The target was a thioesterase domain-containing protein from Bacteroidota.

Target sequence: MDEKSMKPNIGDALGIEVLEVKADRVSGRMPVDSRTHQPYGLLHGGASVVLAETLGSVGSHFLVAPEGKQAVGIEVNANHVRGVRSGWVHGEAVLQHKGGKLHVWNITIVDDKERLICTSRLTVMIVSGPEKKSHA

Starting binder sequence: SREELRRALRAELERIAETSEDEFVAEVARGFLRNPRFRRAAKRAKSPEEFVKRMARKLLGGLYPLPKELREKMEREVAEVIRLFFELAELD

Predicted structure:
Amino acid sequence: MDEKSMKPNIGDALGIEVLEVKADRVSGRMPVDSRTHQPYGLLHGGASVVLAETLGSVGSHFLVAPEGKQAVGIEVNANHVRGVRSGWVHGEAVLQHKGGKLHVWNITIVDDKERLICTSRLTVMIVSGPEKKSHA
Amino acid sequence: SREELRRALRAELERIAETSEDEFVAEVARGFLRNPRFRRAAKRAKSPEEFVKRMARKLLGGLYPLPKELREKMEREVAEVIRLFFELAELD
């Protein structure tokens, strides 16, 4: 909807931008600055996990919301293989498995020089879209 | 007549489902035509405005944060599909 309808959220707080959404891939980016730093000025690995989860979750929602279903992330893992101090990180989620009950996404996050920063996998549970159910 | 209007609204939703250049909008129209949960939701709505707002939130909220122009375009197109569907459901 519009931004006035959305509650404050971690994606906005970290400056995450989803850039392209297709049936089998989603791309986005996240700034590397004080919003996403760990205390010593490197990109926080947890911020990368938020980016990864956001991209895969958007992809699953794109696929199932028109069917009246909802997507809930239920497992995410990540390997952080290179530090970044400034600029942007760029993520791409690629659909690996599309089932009726589960989607699996692989997410690759690179820096501005396209060096690998993080590799991640997200498992998304697909649930029926009841009118009163919570996403929690 | 009521029946003629119902057929026209359904035909317009079918046209959107078949011809929209936006894959998401087309899938939303198809979903409204095929899934009875949306008709049940429309019957429980307190007003057309409440239904459009709630359904747009459910359909588009998980795509946030999209670039502003893309989101605004999708919001307009999805809202139109929702309004057409609500009118169709009222005639049932």
């Amino acid at each position: 909807m519009d931004e006035k309808s959305m509650k404050p959220n971690i994606g906005d707080a970290l400056g995450i931008e989803v850039l392209e959404v297709k049936a089998d891939r989603v791309s986005g980016r996240m700034p590397v600055d004080s919003r996403t730093h760990q205390p010593y000025g490197l990109l926080h690995g947890g911020a990368s996990v938020v980016l990864a989860e956001t991209l895969g979750s958007v992809g699953s929602h794109f696929l199932v919301a028109p069917e009246g279903k909802q997507a809930v992330g239920i497992e995410v893992n990540a390997n952080h293989v290179r530090g970044v101090r400034s600029g942007w990180v760029h993520g791409e989620a690629v659909l690996q498995h599309k089932g009726g009950k589960l989607h699996v996404w692989n997410i690759t996050i690179v820096d501005d020089k396209e060096r690998l920063i993080c590799t991640s996998r997200l498992t998304v549970m697909i649930v029926s879209g009841p009118e009163k159910k919570s996403h929690a | 007549s009521r029946e003629e209007l119902r057929r026209a609204l359904r035909a317009e939703l079918e046209r959107i489902a078949e011809t929209s250049e936006d894959e998401f909008v087309a899938e939303v129209a198809r979903g409204f035509l095929r899934n009875p949960r949306f008709r049940r939701a429309a019957k429980r709505a307190k007003s057309p405005e409440e239904f459009v707002k709630r359904m747009a939130r459910k359909l588009l909220g998980g795509l946030y944060p999209l670039p502003k122009e893309l989101r605004e375009k999708m919001e307009r197109e999805v809202a139109e599909v929702i309004r057409l569907f609500f009118e169709l459901a009222e005639l049932d």

All structures and effects described here are predictions from a structural model, plausible but not verified by measurement.

## Mutant 1: position 38

The first swap changed phenylalanine 38 to leucine in the binder's third helix, where the ring rested against target Glu67 and Gly68. The model predicted impaired binding. It could not place the mutant reliably, so any explanation is tentative, but leucine may have been too small to cover this surface. The starting design remained the current lead.

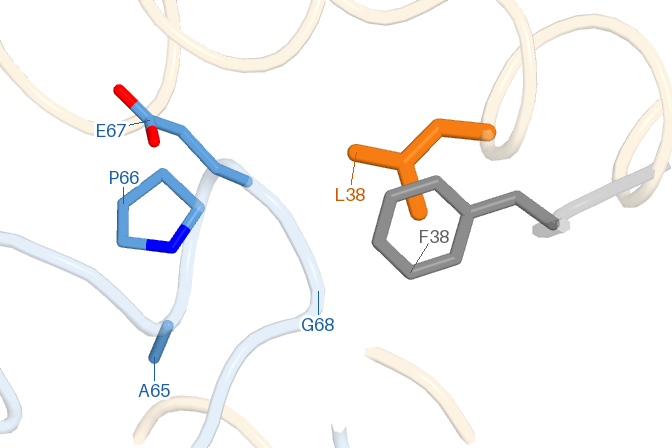
Phenylalanine 38 to leucine beside target Glu67 and Gly68, with the old side chain gray, the new one orange and target residues blue. The close-ups each come from a single predicted structure, whose polar contacts are dashed; a bond that most other predictions lack is treated as absent in the text.

## Mutant 2: position 63

Leucine 63 to alanine shortened a binder loop residue that lay against target His61 and Phe62. The interface was likely far worse than that of the current lead. No dependable pose emerged, although a lone methyl group would presumably leave much of those two rings uncovered.

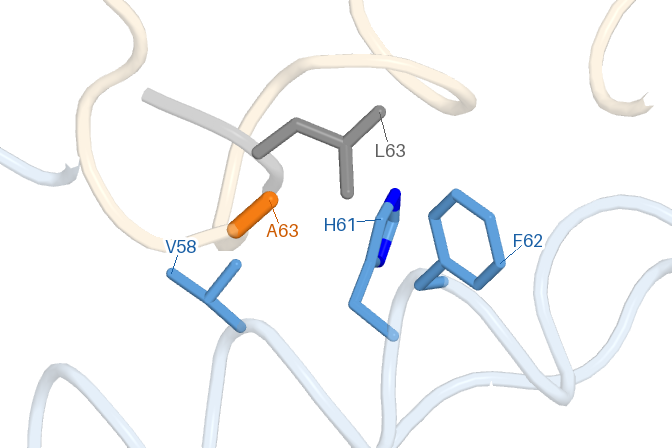
Leucine 63 to alanine, overlaid on the earlier design's pose, near target Val58, His61 and Phe62.

## Mutant 3: position 24

Phenylalanine 24 to valine altered the binder's second helix where it met target Phe62 and Pro66. This mutant was expected to grip the target much more loosely. Its placement was uncertain, but short, branched valine probably could not reach across both residues as the aromatic ring had.

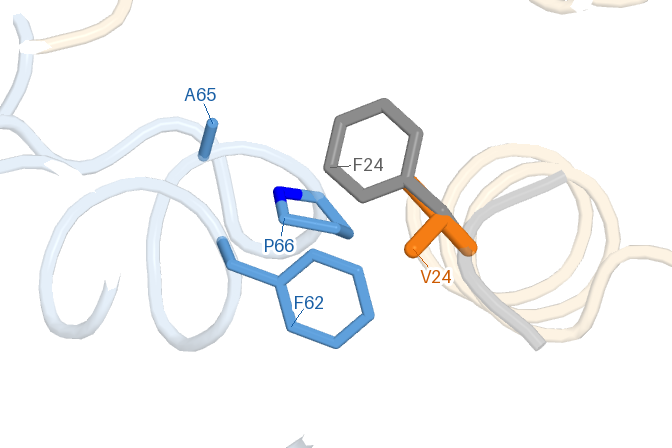
Phenylalanine 24 to valine, overlaid on the earlier design's pose, near target Phe62 and Pro66.

## Mutant 4: position 60

Leucine 60 to asparagine replaced a residue in the binder's fourth helix that only grazed target His61. With this swap, binding was likely to be far poorer. The model found no convincing arrangement, and so slight a contact does not explain the loss. Leucine may instead have supported the binder's own fold.

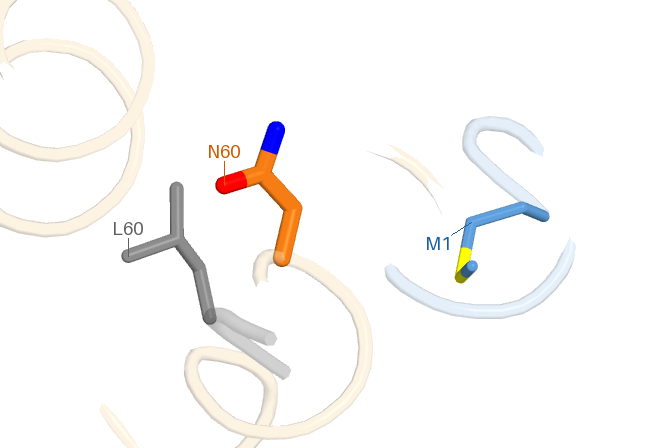
Leucine 60 to asparagine, shown with target Met1.

## Mutant 5: position 65

Proline 65 to leucine changed a binder loop residue that touched target Ile16 and Val18 and shared a backbone hydrogen bond with Val18. The result was much better predicted binding, and this mutant became the current lead.

Leucine kept those interactions and also reached target Gly11 and Asp12. Its longer nonpolar side chain probably filled the site more completely. That apparently outweighed losses nearby: binder Tyr64 gave up its packing and hydrogen bond with target Asp12, and the backbone of binder Lys58 lost its hydrogen bond to target His61.

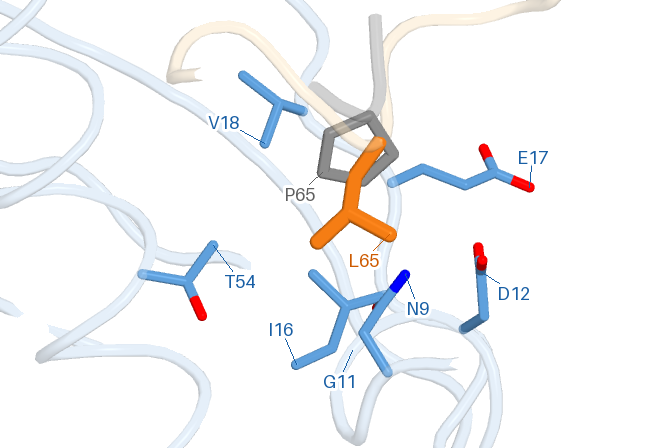
Proline 65 to leucine among target Gly11, Asp12, Ile16 and Val18.

## Mutant 6: position 64

Tyrosine 64 to arginine replaced the neighboring loop residue, which in the current lead sat against target Asn9 and Val58. Introducing it gave far looser modelled binding.

Arginine touched target Met6 and formed a salt bridge with Asp12, but left tyrosine's partners. Binder Glu23, Gly62 and Leu65 also lost interactions with target Phe62, His61 and Asp12, respectively. An exposed charge pair was probably poor compensation for a ring that helped seat the loop.

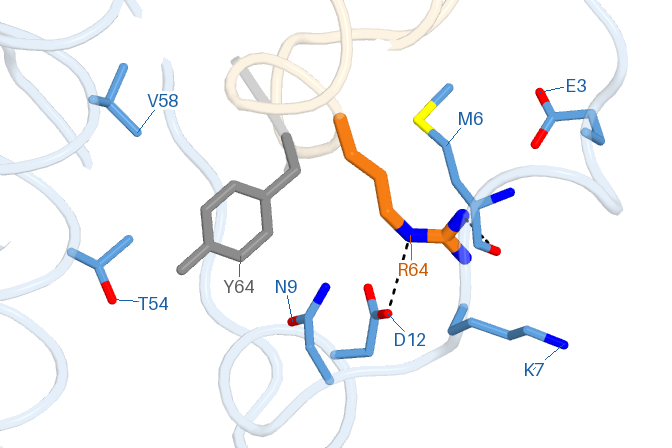
Tyrosine 64 to arginine near target Met6, Asn9, Asp12 and Val58.

## Mutant 7: position 37

Arginine 37 to glutamine removed a charge from the binder's third helix, where arginine lay against target Gly68 and hydrogen bonded to its backbone. The model predicted essentially unaltered binding, and the swap was not kept.

Glutamine bonded to the backbone of target Glu67 instead. Binder Asn35 lost its own bond to that backbone, while binder Lys58 regained its bond to target His61. These exchanges seemed to balance, suggesting that the charge was dispensable.

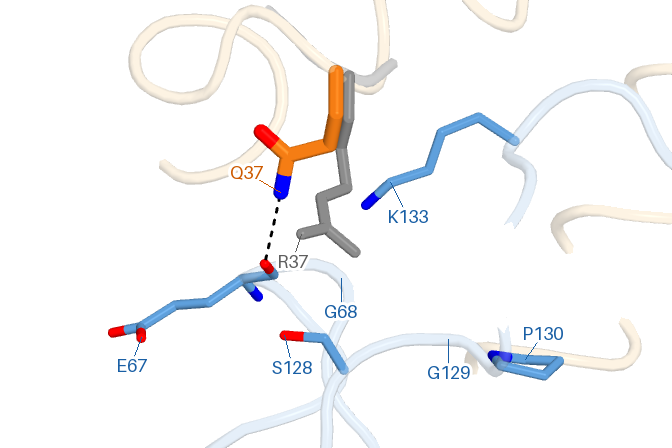
Arginine 37 to glutamine beside target Glu67 and Gly68.

## Mutant 8: position 65

Leucine 65 to phenylalanine enlarged the binder residue nestled among target Gly11, Asp12, Ile16 and Val18. The interface was likely much worse than that of the current lead. Phenylalanine touched only target Val18 and Val58, and the backbone hydrogen bond to Val18 disappeared. The rigid ring apparently did not fit where leucine had.

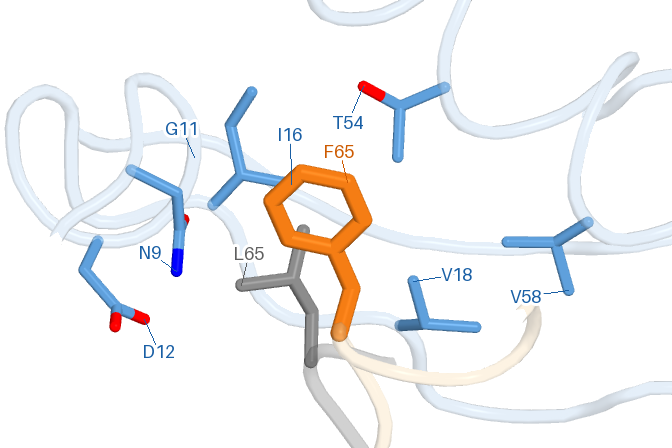
Leucine 65 to phenylalanine near target Gly11, Asp12, Ile16, Val18 and Val58.

## Mutant 9: position 66

Leucine 66 to valine trimmed a binder loop residue that leaned on target Val18. The mutant was expected to hold the target more loosely. Valine still touched Val18, so the contacts alone did not explain the decline, though a shorter side chain may have covered less nonpolar surface.

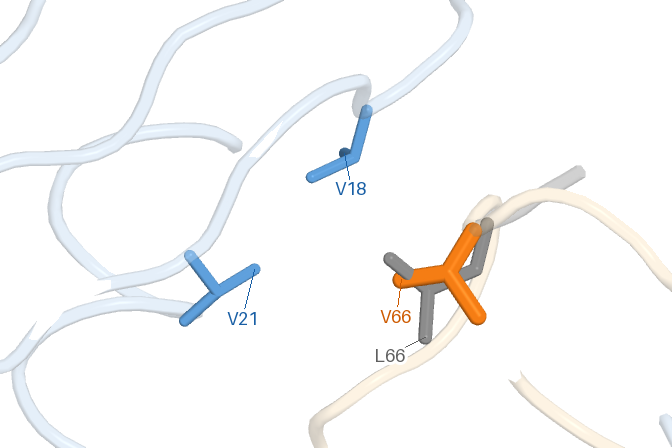
Leucine 66 to valine beside target Val18 and Val21.

## Mutant 10: position 38

Phenylalanine 38 to methionine put a flexible chain in place of a binder ring that now spanned target Pro66, Glu67 and Gly68. Binding was likely to be far poorer after this swap.

Methionine merely brushed Gly68. Binder Asn35 and Arg37 lost their hydrogen bonds to the target backbone, and binder Glu23 left target Phe62. The flat ring had probably steadied its polar neighbors as well as making contacts of its own.

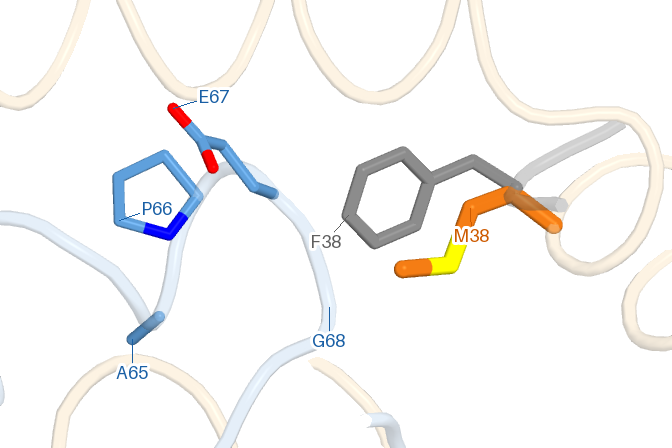
Phenylalanine 38 to methionine beside target Pro66, Glu67 and Gly68.

## Mutant 11: position 27

Glutamate 27 to arginine reversed the charge of a residue in the binder's second helix that rested on target Pro66. Here the prediction was better binding, and the mutant, which also carried Leu65, became the current lead.

Arginine kept the Pro66 contact but came close to target Lys98, a like charge that should be unfavorable. The contacts therefore offered no clear reason for the gain.

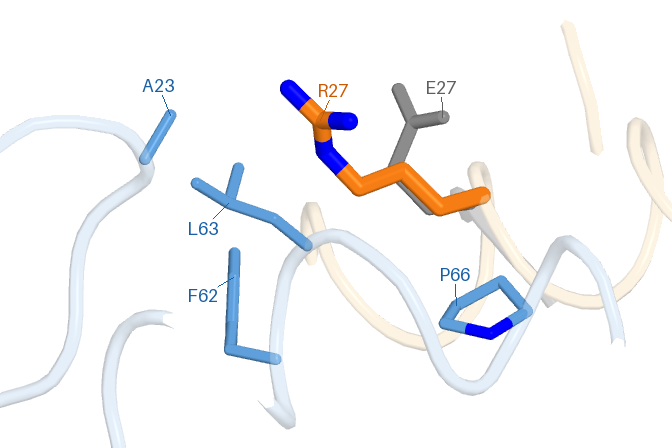
Glutamate 27 to arginine near target Phe62 and Pro66.

## Mutant 12: position 63

Leucine 63 to phenylalanine enlarged the binder loop residue covering target His61 and Phe62. Introducing the ring left computed binding about steady, so the current lead stood.

Phenylalanine kept both partners and added target Val58, while the backbone of binder Gly62 lost its hydrogen bond to His61. Taken with the alanine mutant, this suggested that the site needed nonpolar bulk, with little benefit beyond leucine's size.

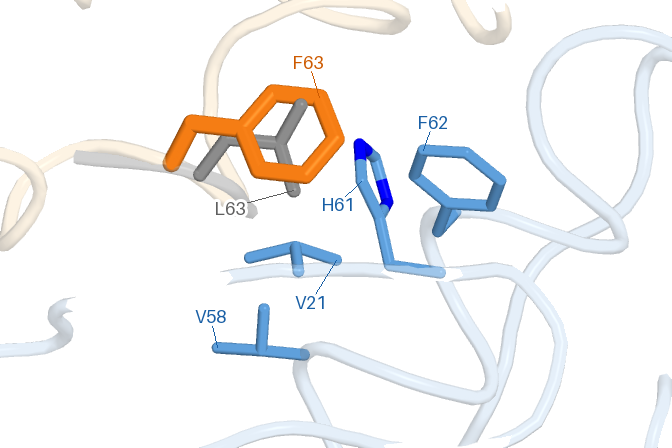
Leucine 63 to phenylalanine against target Val58, His61 and Phe62.

## Mutant 13: position 75

Glutamate 75 to tryptophan changed a residue in the binder's fifth helix that touched target Met1. The model indicated roughly unchanged binding, and the swap was set aside. Tryptophan made no lasting contact with the target, so the original contact at the tip of the target chain probably contributed little.

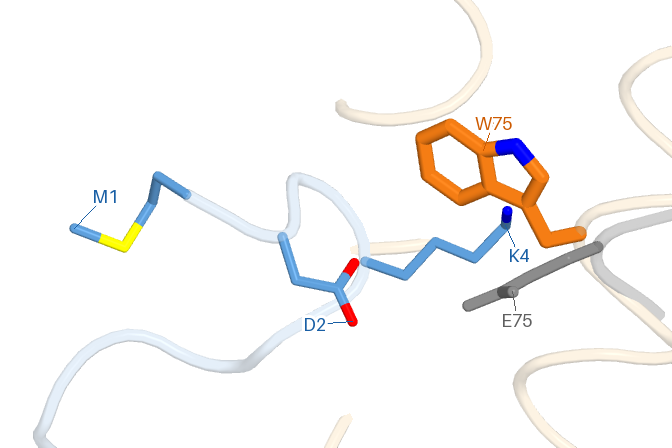
Glutamate 75 to tryptophan near target Met1, Asp2 and Lys4.

## Mutant 14: position 24

Phenylalanine 24 to tyrosine added a hydroxyl to the binder ring lying on target Phe62 and Pro66. The interface was likely about as good as that of the current lead, which stayed in place. Tyrosine kept both contacts and formed no new hydrogen bond to the target. Given the valine result, the ring seemed to be what mattered.

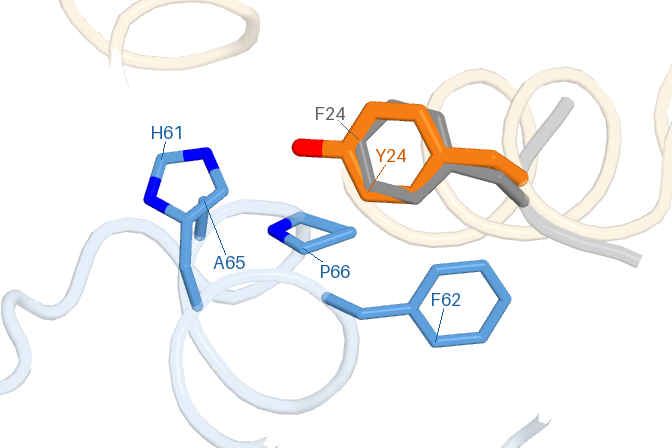
Phenylalanine 24 to tyrosine against target Phe62 and Pro66.

## Mutant 15: position 65

Leucine 65 to phenylalanine was tried again, now in the binder carrying Arg27, where leucine still met target Gly11, Asp12, Ile16 and Val18. The mutant was expected to grip far more loosely than the current lead.

This time the backbone bond to Val18 survived, and the ring touched target Gly11, Val18 and Thr54. Both phenylalanine mutants had lost Asp12 and Ile16, which pointed to side-chain fit as the likelier cause than the hydrogen bond.

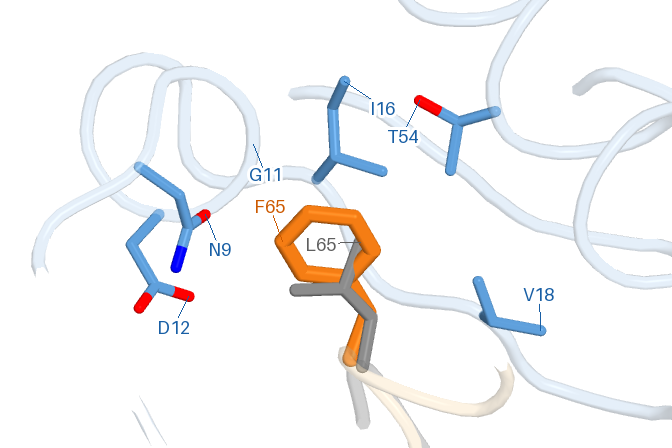
Leucine 65 to phenylalanine among target Gly11, Asp12, Ile16, Val18 and Thr54.

## Mutant 16: position 38

Phenylalanine 38 to leucine was repeated in the current lead, whose ring covered target Pro66, Glu67 and Gly68. With this swap, binding was likely to be poorer. Leucine only skimmed Pro66, and binder Arg37 lost its hydrogen bond to the Gly68 backbone. As with methionine, nonpolar character alone seemed unable to replace a broad, flat face.

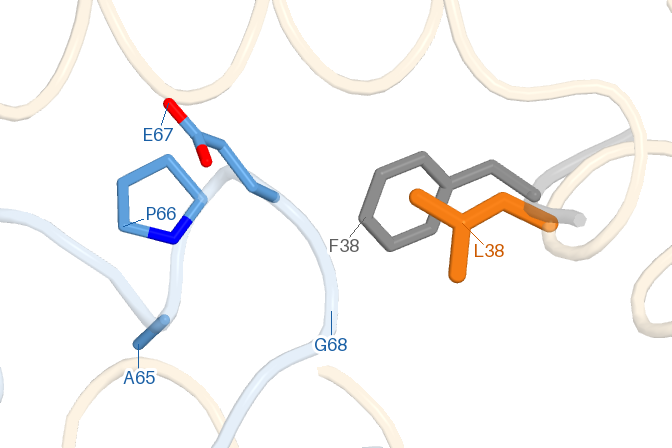
Phenylalanine 38 to leucine beside target Pro66, Glu67 and Gly68.

## Mutant 17: position 27

Arginine 27 to tyrosine replaced the binder residue that lay on target Pro66 near Lys98. The outcome was much worse predicted binding.

Tyrosine kept Pro66, added target Ala23 and Phe62, and removed the like-charge pairing, so the contacts did not explain the loss. Touching more residues did not guarantee a better design.

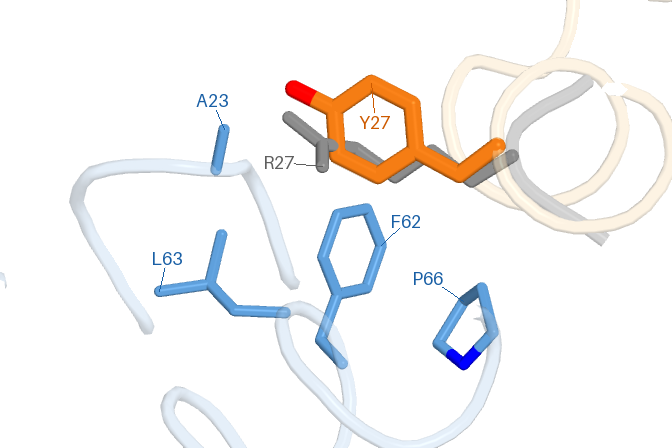
Arginine 27 to tyrosine near target Ala23, Phe62 and Pro66.

## What the predictions favored

The best design carried two swaps, proline 65 to leucine and glutamate 27 to arginine. Its modelled interface was confident, and its predicted binding was far better than that of the starting design.

Final binder sequence: SREELRRALRAELERIAETSEDEFVARVARGFLRNPRFRRAAKRAKSPEEFVKRMARKLLGGLYLLPKELREKMEREVAEVIRLFFELAELD

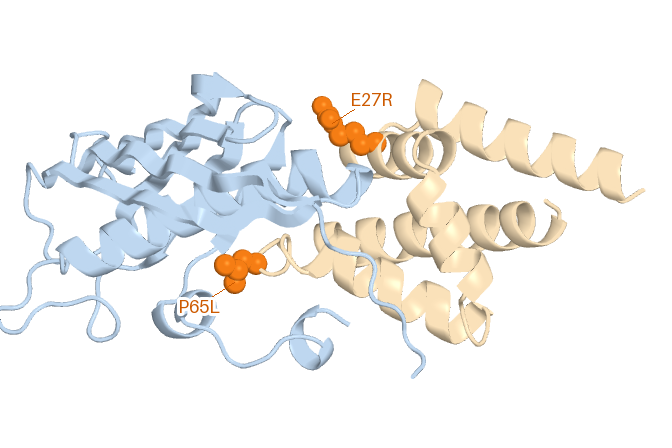
The whole final complex, with the target pale blue, the binder pale orange and the side chains that differ from the start as orange spheres.

The predictions favored well-fitted nonpolar side chains in two regions. Around target Val18, binder position 65 did best with leucine, which also reached Gly11, Asp12 and Ile16 while keeping the backbone hydrogen bond. Beside it, tyrosine was preferred to arginine at position 64, and leucine to valine at 66.

Along the target stretch from His61 to Gly68, the model favored an aromatic ring at binder position 24, phenylalanine at 38, and leucine or phenylalanine at 63. It also preferred leucine to asparagine at 60, and arginine to glutamate or tyrosine at 27, for reasons the contacts left unclear. Binder positions 37 and 75 tolerated the swaps tried.

The changes to avoid, on these predictions, were shrinking the nonpolar anchors, removing the ring at 38, trading Tyr64 for a salt bridge, and placing a bulky ring at 65 or 27.